# Shaping an antibody against a VRR-NUC domain

A tryptophan stands on a helix of the VRR-NUC domain-containing protein from Pyramidobacter, amid hydrophobic and positively charged neighbors. This surface is the target of an antibody Fv made of heavy and light variable domains. Every structure described here, and every rise, fall or lack of change in affinity, is computed rather than measured.

Target sequence: MLEKDLEKYFNAAAERKGYMSLKFVSPAWRGVPDRIVFGAGRCYLVEFKNGLEGRLSKLQEFMFWRFKIRGFPVTVLRTKEEVDLFVDGLSSVRLSASGDRVDP

Starting antibody: VH: EVQLVESGGGLVQPGGSLRLSCATSGYTYEFYIFHWMRQAPGKGLEWVAGIEPEFGLKSHNQRFMDRFTISVDKSTSTAYMQMNSLRAEDTAVYYCARNDFGDDEDSQTDDRVWGQGTLVTVSS VL: DIQMTQSPSSLSASVGDRVTITCRASQDIYSSLNWYQQKPGKAPKLLIYYASRLASGVPSRFSGSGSGTDYTLTISSLQPEDFATYYCQQDYFAPLTFGQGTKVEIK

Modelled complex:
């Protein structure tokens, strides 16, 4: 499965649970993860790699450590099974008619 | 070849203080992270803290936050750990480790280098 | 904090044996797992990173596998220099945490 196909699969699964998945772009900083994901009052950072053969660059590893120490680990997802595991662990999101967050 | 040398260990009474140093020698990269680990006699490894020198960003084990302070001097590539209010359970070998991030496209993380450790003994 | 539990705590083996050590994380760590070897009086040495990647200069008899919460270090044919203590360590989330160690002893 190509990384872009894995990313599309992730986005669809996350959106079905009410999470907003956005492409993460930082013009000033190289090595940011592929996606920033919001839902249930939480923020997640996600990177996609092609199977066990895919590797992080040194700049990605360094940048991911910076996120980690600020309490935002970057989750590297390599397979459809890992995506399913991650998304299954997310709390479902429900909004009131006023847009306020409502936990189940 | 990068080498790390810890110093500053020794015998100290409970309630006392020590300052550990971790000096880097050899060729180094622009981006790196220092870590401190410890190992009590006959026990396993425990991560104490890490620091990223460019912004001074610290990450530490919360159980040590109020007594141990990590810092770095970029100009000398030397990490420090100030240890205060020492207790008997802090008796351990303290290791520093350095993770360098080169400018090459290689994604391997096997550049991690450890020092040989410095013994801290907290005893009456 | 992510707790790392190794099994067994110790084992006895002969040169040439296949040795398997397991490590379980208290939550999914998405292959952000390292294996270290430590000999008495020495600093730990990195063997495996990212669950399955062999560190530079490490013999090919060492291999790592696993995903999610369950990870394994395998030594395919134990050598005299492999008698040591082995630690797993997660670096998915701070604080970084180690397993309690597995001591591999000569039989």
């Amino acid at each position: 499965m190509l990384e872009k196909d894995l990313e599309k699969y992730f986005n669809a699964a996350a959106e079905r649970k009410g999470y907003m998945s956005l492409k993460f772009v930082s013009p000033a900083w190289r090595g940011v993860p592929d996606r920033i994901v919001f839902g249930a009052g939480r923020c997640y950072l996600v990177e996609f790699k092609n199977g066990l053969e895919g590797r992080l660059s040194k700049l990605q590893e360094f940048m991911f450590w910076r996120f980690k120490i600020r309490g935002f680990p970057v989750t590297v997802l390599r397979t459809k099974e890992e995506v399913d595991l991650f998304v299954d662990g997310l709390s479902s999101v429900r909004l009131s008619a006023s847009g306020d967050r409502v936990d189940p | 070849e990068v080498q790390l040398v810890e110093s500053g260990g020794g015998l100290v009474q409970p309630g006392g203080s020590l300052r550990l140093s971790c000096a880097t020698s050899g060729y180094t990269y622009e981006f790196y992270i220092f870590h401190w680990m410890r190992q009590a006699p006959g026990k396993g490894l425990e991560w104490v803290a890490g620091i990223e020198p460019e912004f001074g960003l610290k990450s530490h084990n919360q159980r040590f936050m109020d007594r141990f302070t990590i810092s770095v001097d970029k100009s000398t590539s030397t990490a420090y750990m100030q240890m205060n209010s020492l207790r008997a359970e802090d008796t351990a070998v303290y290791y520093c480790a350095r993770n360098d991030f080169g400018d090459d496209e290689d994604s391997q993380t096997d550049d991690r280098v450890w020092g040989q450790g410095t013994l801290v003994t907290v005893s009456s | 904090d992510i707790q790392m539990t190794q099994s067994p705590s110790s084992l006895s083996a002969s040169v040439g044996d296949r040795v398997t050590i397991t490590c379980r994380a208290s939550q999914d760590i998405y292959s952000s797992l390292n294996w270290y070897q430590q000999k008495p009086g020495k600093a730990p040495k990195l063997l495996i990173y990212y669950a399955s990647r062999l560190a530079s200069g490490v013999p090919s008899r060492f291999s790592g596998s696993g995903s999610g919460t369950d990870y394994t270090l395998t030594i395919s044919s134990l050598q005299p220099e492999d008698f040591a203590t082995y630690y797993c360590q997660q670096d998915y989330f701070a604080p970084l945490t180690f397993g309690q160690g597995t001591k591999v002893e000569i039989k």

Numbering is sequential along each chain. Antibody residues are labeled heavy or light, and all others belong to the target. Each mutant is compared with the parent sequence, the best design so far.

In the starting model, the heavy chain meets the helix at Lys58, Phe62, Trp65 and Arg66. The light chain covers the strand around Thr75 and its neighboring loops.

## The first loop of each chain

The first mutant changes heavy Phe31 to Tyr and light Ser31 to Arg, and predicted affinity rises. Heavy Tyr31 keeps the ring's contact with Phe62 and adds Leu59. Light Ser31 only grazes Glu82, whereas the longer arginine lies against Leu52. Heavy Phe101 and light Leu96 also gain contact with Trp65, although heavy Glu52 loses it. Broader hydrophobic coverage may explain the gain, and both mutations enter the parent sequence.

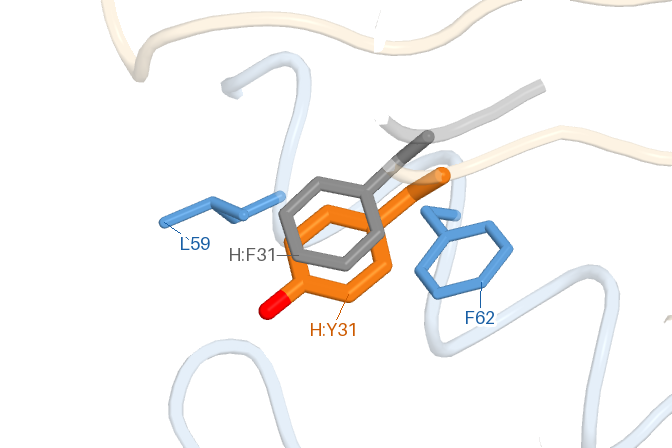
Heavy Phe31 to Tyr near Leu59 and Phe62, with the old side chain gray, the new one orange and target residues blue. These views use one predicted model apiece and draw its polar contacts as dashes; the text counts only contacts that most of the models share.

## The heavy-chain rim

With heavy Asp104 to Leu, heavy Glu105 to Tyr and heavy Ser107 to Trp, predicted affinity falls sharply. In the parent, the aspartate has no steady partner, the glutamate brushes Lys58, and the serine touches Lys58 and makes a backbone hydrogen bond with Arg55. The mutant cannot be placed reliably, so its contacts are unknown. Trading acidity for bulk may suit this basic patch poorly.

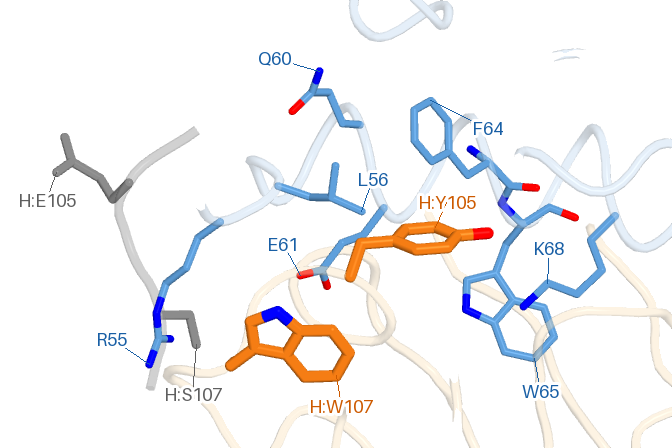
Heavy Ser107 to Trp and heavy Glu105 to Tyr, overlaid on the parent's pose, with target residues including Arg55, Glu61 and Trp65.

Changing heavy Glu54 to Ile alone also makes predicted affinity fall steeply. The glutamate only skims Arg66, yet its replacement leaves the binding orientation uncertain. Charges attract without close contact, so the acid may contribute more than its position suggests. The parent sequence stays.

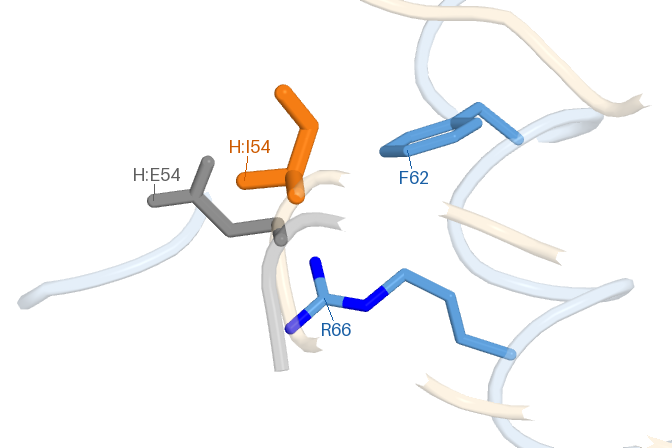
Heavy Glu54 to Ile, shown with target Phe62 and Arg66.

Heavy Glu105 to Asp is next paired with light Ala94 to Val, and predicted affinity falls. The shorter acid trades a faint contact with Lys58 for one with Ser57. The valine rests against Lys68 and Ile69, where alanine scarcely reaches Lys68. Meanwhile, light Tyr30 loses Leu77 and light Phe93 loses Pro73, which may outweigh those gains. The pair is set aside.

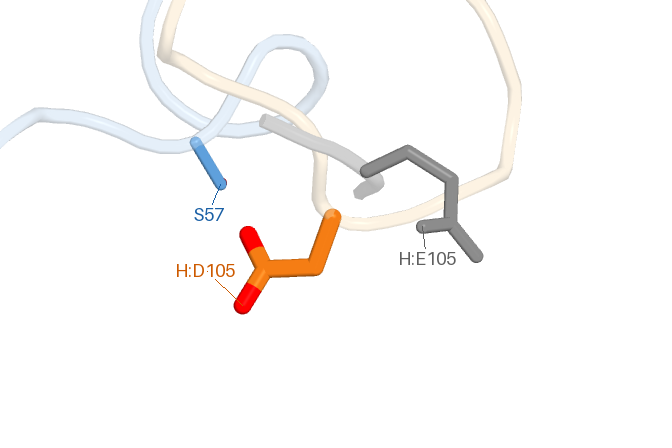
Heavy Glu105 to Asp beside target Ser57.

## Around Arg66 and Lys68

Heavy Phe55 to Val with light Tyr49 to Ala leaves predicted affinity about level. The phenylalanine lies against Trp29 and Arg66, while valine just reaches Arg66. The light-chain mutation, in the framework, removes a marginal contact with Arg55. Neither ring appears essential, but the mutant is not adopted.

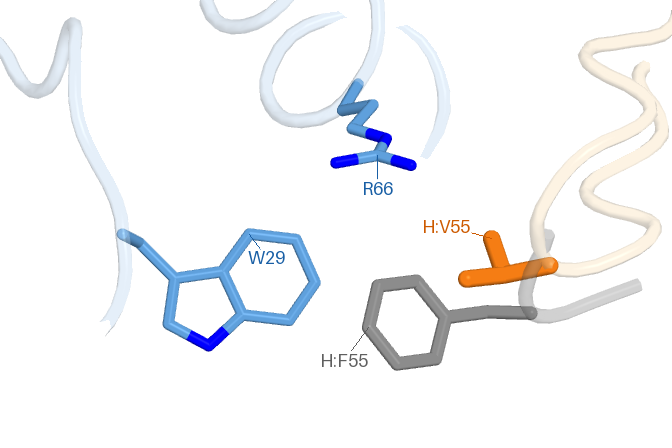
Heavy Phe55 to Val with target Trp29 and Arg66.

When heavy His35 to Leu, heavy Phe55 to Glu and light Ala94 to Val are combined, predicted affinity rises. Heavy Glu55 preserves the contacts with Trp29 and Arg66 and adds a salt bridge to the arginine. Heavy Leu35 meets Trp65 as histidine does, and light Val94 makes fuller contact with Lys68. Charge pairing and nonpolar packing may both contribute, and all three mutations are carried forward.

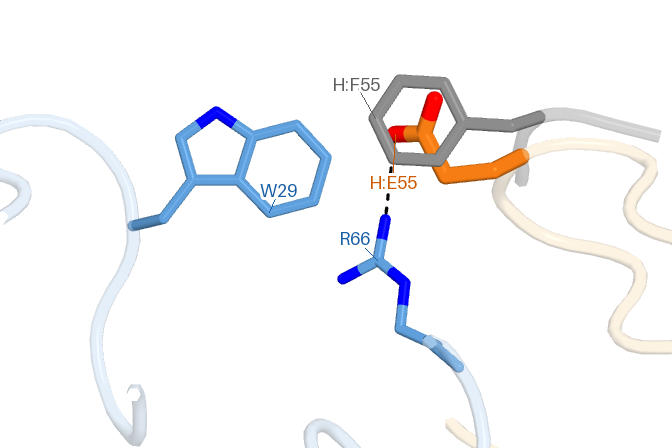
Heavy Phe55 to Glu with target Trp29 and Arg66.

The next mutant carries heavy Tyr31 to Arg, heavy Ser59 to Asp and heavy Asp104 to Ser, and its predicted affinity falls a long way. Heavy Arg31 retains Phe62 and reaches Leu59, but brings a positive charge close to the target's Arg30. The other two positions keep their glancing contacts with Ile69 and Lys58, respectively. Repulsion is a plausible cause, though not an isolated one, and all three are dropped.

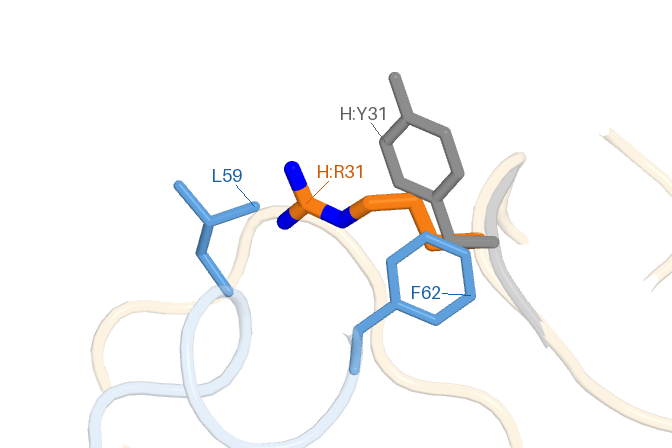
Heavy Tyr31 to Arg near target Leu59 and Phe62.

On changing light Val94 to Ser, predicted affinity falls. Both side chains contact Lys68, but with serine, heavy Leu35, heavy Phe101 and light Leu96 all lose Trp65. The branched, nonpolar valine may support packing where the two chains meet, and it is retained.

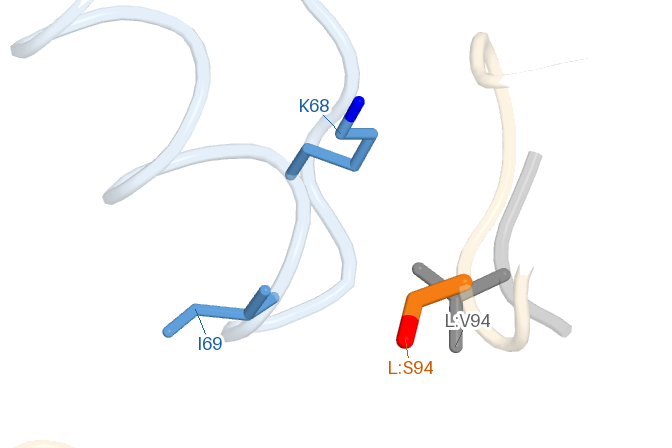
Light Val94 to Ser beside target Lys68 and Ile69.

Heavy Asp104 to Ala plus light Asp91 to Thr brings no appreciable change in predicted affinity. The alanine gives up only a tenuous contact with Lys58. Light Thr91 keeps the hydrogen bond to Lys68, which uses the backbone and so probably tolerates a different side chain. The parent sequence is unchanged.

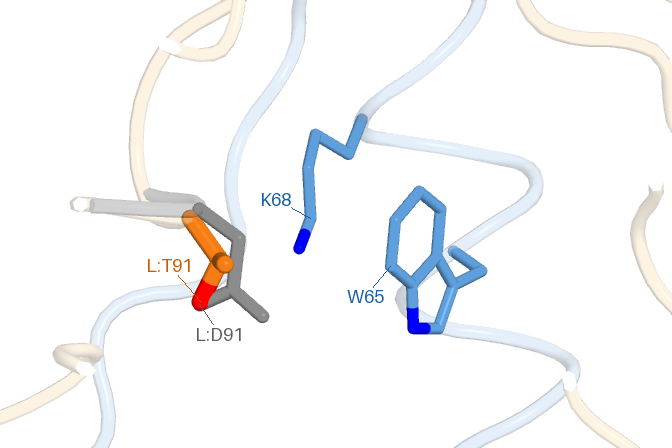
Light Asp91 to Thr with target Trp65 and Lys68.

## The helix face and the Arg78 flank

After heavy Tyr32 to Pro and light Arg31 to Leu, predicted affinity falls sharply. Heavy position 32 grazes Phe62 either way. The leucine removes a positive charge near Arg78, but loses Leu52 and only brushes Glu82. The antibody shifts, breaking the salt bridge from heavy Glu52 to Arg66 and parting heavy Phe101 from Phe62. Proline's backbone constraint or the lost light-chain contact could be responsible, and neither mutation is kept.

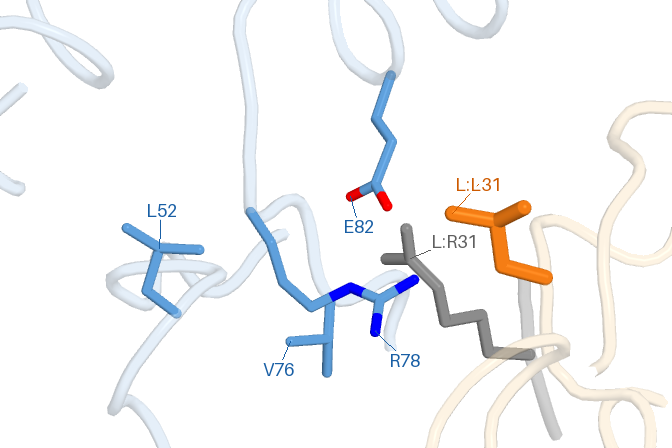
Light Arg31 to Leu among target Leu52, Val76, Arg78 and Glu82.

For heavy Glu52 to His, light Tyr49 to Phe and light Tyr50 to Ile, predicted affinity falls. The histidine stays against Phe62 but makes no salt bridge to Arg66. Light Phe49 loses a faint contact with Arg55, and light Ile50 cannot reproduce tyrosine's hydrogen bond to Arg78. The missing polar interactions are a likely cost, so far as a triple mutant can show. The parent stands.

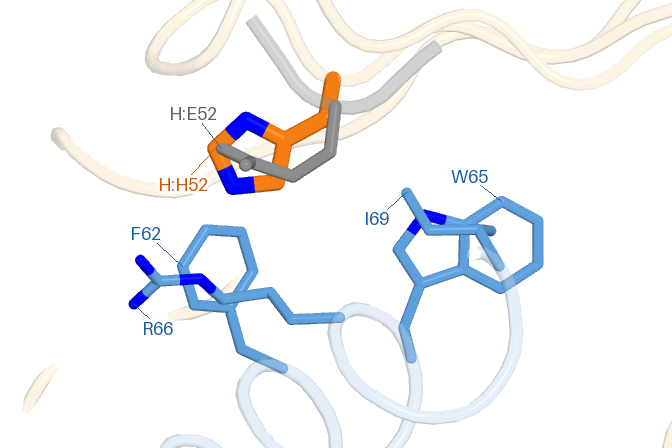
Heavy Glu52 to His with target Phe62, Trp65, Arg66 and Ile69.

Heavy Ile33 to Arg, heavy Phe101 to Ile and light Asp28 to Tyr together produce a fall in predicted affinity. Heavy Arg33 still meets Trp65, but puts a charge in a nonpolar setting. Heavy Ile101 touches Lys58 and Phe62, whereas the ring spans Glu61, Phe62 and Trp65. Light Tyr28 firms up a marginal contact with Leu85, apparently without compensating. This mutant is discarded.

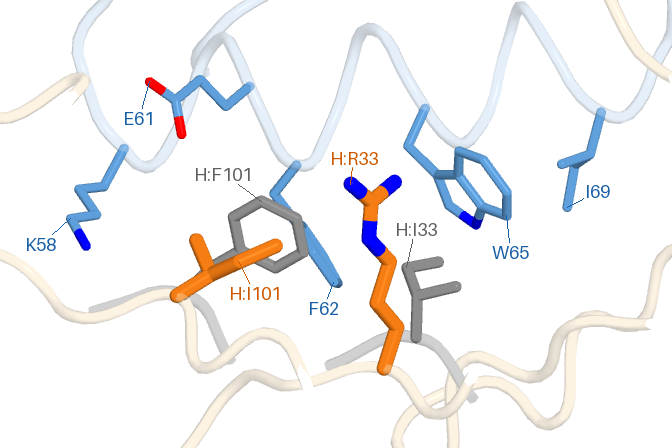
Heavy Phe101 to Ile and heavy Ile33 to Arg with target Lys58, Glu61, Phe62, Trp65 and Ile69.

## The second heavy-chain loop and its surroundings

With heavy Leu57 to Ala alone, predicted affinity rises. Leucine contacts Arg66 and Arg70, while alanine sits against Ile69 and Arg70. Light Asp91 gains Trp65, although heavy Glu55 loses its salt bridge to Arg66. These mixed changes do not clearly explain the gain, but a smaller side chain may let the loop settle more easily. The alanine joins the parent sequence.

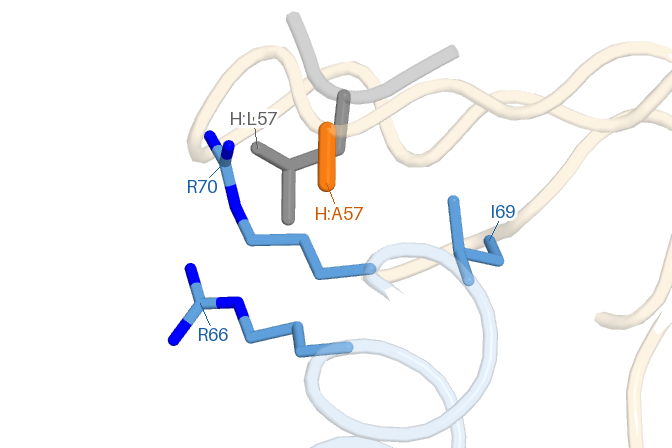
Heavy Leu57 to Ala near target Arg66, Ile69 and Arg70.

Heavy Pro53 to Ser and heavy Ser107 to Asp follow, and predicted affinity rises. Heavy Ser53 grazes Phe62 where proline has no steady contact, and heavy Asp107 loses serine's slight contact with Lys58. The benefit may therefore be indirect: heavy Glu52 switches its salt bridge from Arg66 to Arg70, and heavy Glu54 gains Trp29 and Phe62. Both mutations are kept.

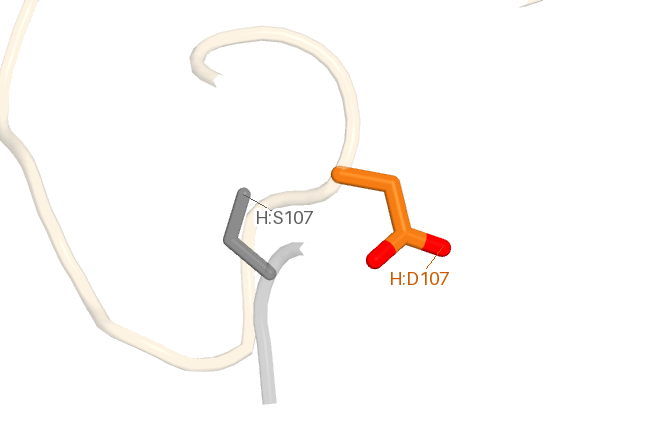
Heavy Ser107 to Asp, with the old binder overlaid on the new pose and no target residue near enough to draw.

Heavy Glu54 to Ile is tried again in this parent, and predicted affinity falls. The glutamate now contacts Trp29, Phe62 and Arg66, of which isoleucine keeps only Phe62. Losses in two backgrounds suggest that a flexible acid suits this spot better than a branched hydrocarbon, and the glutamate stays.

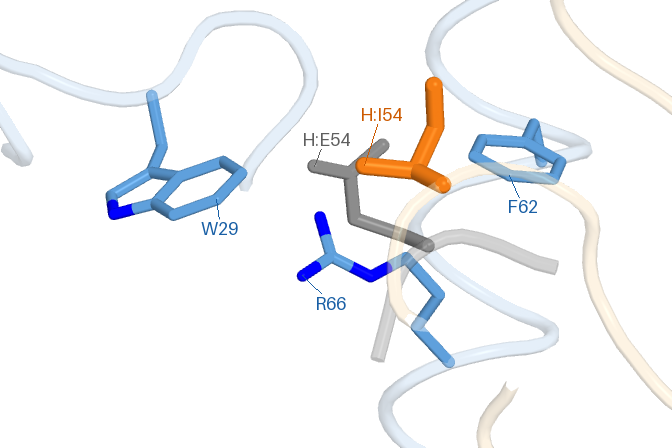
Heavy Glu54 to Ile with target Trp29, Phe62 and Arg66.

## The interface as a whole

The best design carries heavy Tyr31, Leu35, Ser53, Glu55, Ala57 and Asp107, with light Arg31 and Val94. Its predicted affinity is far above that of the starting antibody.

Final antibody: VH: EVQLVESGGGLVQPGGSLRLSCATSGYTYEYYIFLWMRQAPGKGLEWVAGIESEEGAKSHNQRFMDRFTISVDKSTSTAYMQMNSLRAEDTAVYYCARNDFGDDEDDQTDDRVWGQGTLVTVSS VL: DIQMTQSPSSLSASVGDRVTITCRASQDIYRSLNWYQQKPGKAPKLLIYYASRLASGVPSRFSGSGSGTDYTLTISSLQPEDFATYYCQQDYFVPLTFGQGTKVEIK

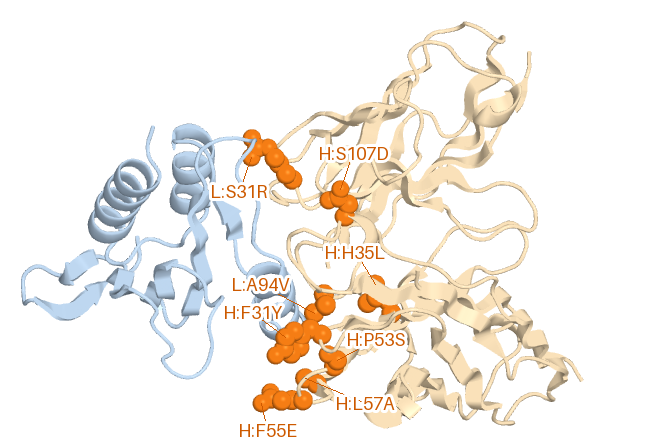
The final complex, with the target pale blue, the binder pale orange and side chains that differ from the start as orange spheres.

The predictions favor a nonpolar center over Phe62 and Trp65, formed by aromatic heavy Tyr31 and Phe101 and aliphatic heavy Ile33 and light Leu96. Nearby, they prefer valine to serine at light position 94 and alanine to leucine at heavy position 57. Light Tyr30 and Tyr92, neither of which is varied, cover the Thr75 strand, while light Tyr50 hydrogen-bonds to Arg78.

Around that center, the models favor acids: heavy Glu52, Glu54 and Glu55 face the target's Arg66 and Arg70, and heavy Asp110 pairs with Arg55 and Lys58. The clearest substitution to avoid is isoleucine at heavy position 54. With less certainty, because the evidence comes from combined mutations, the predictions also disfavor arginine at heavy positions 31 and 33, proline at heavy position 32, and bulky hydrophobic residues in the acidic stretch of the third heavy-chain loop.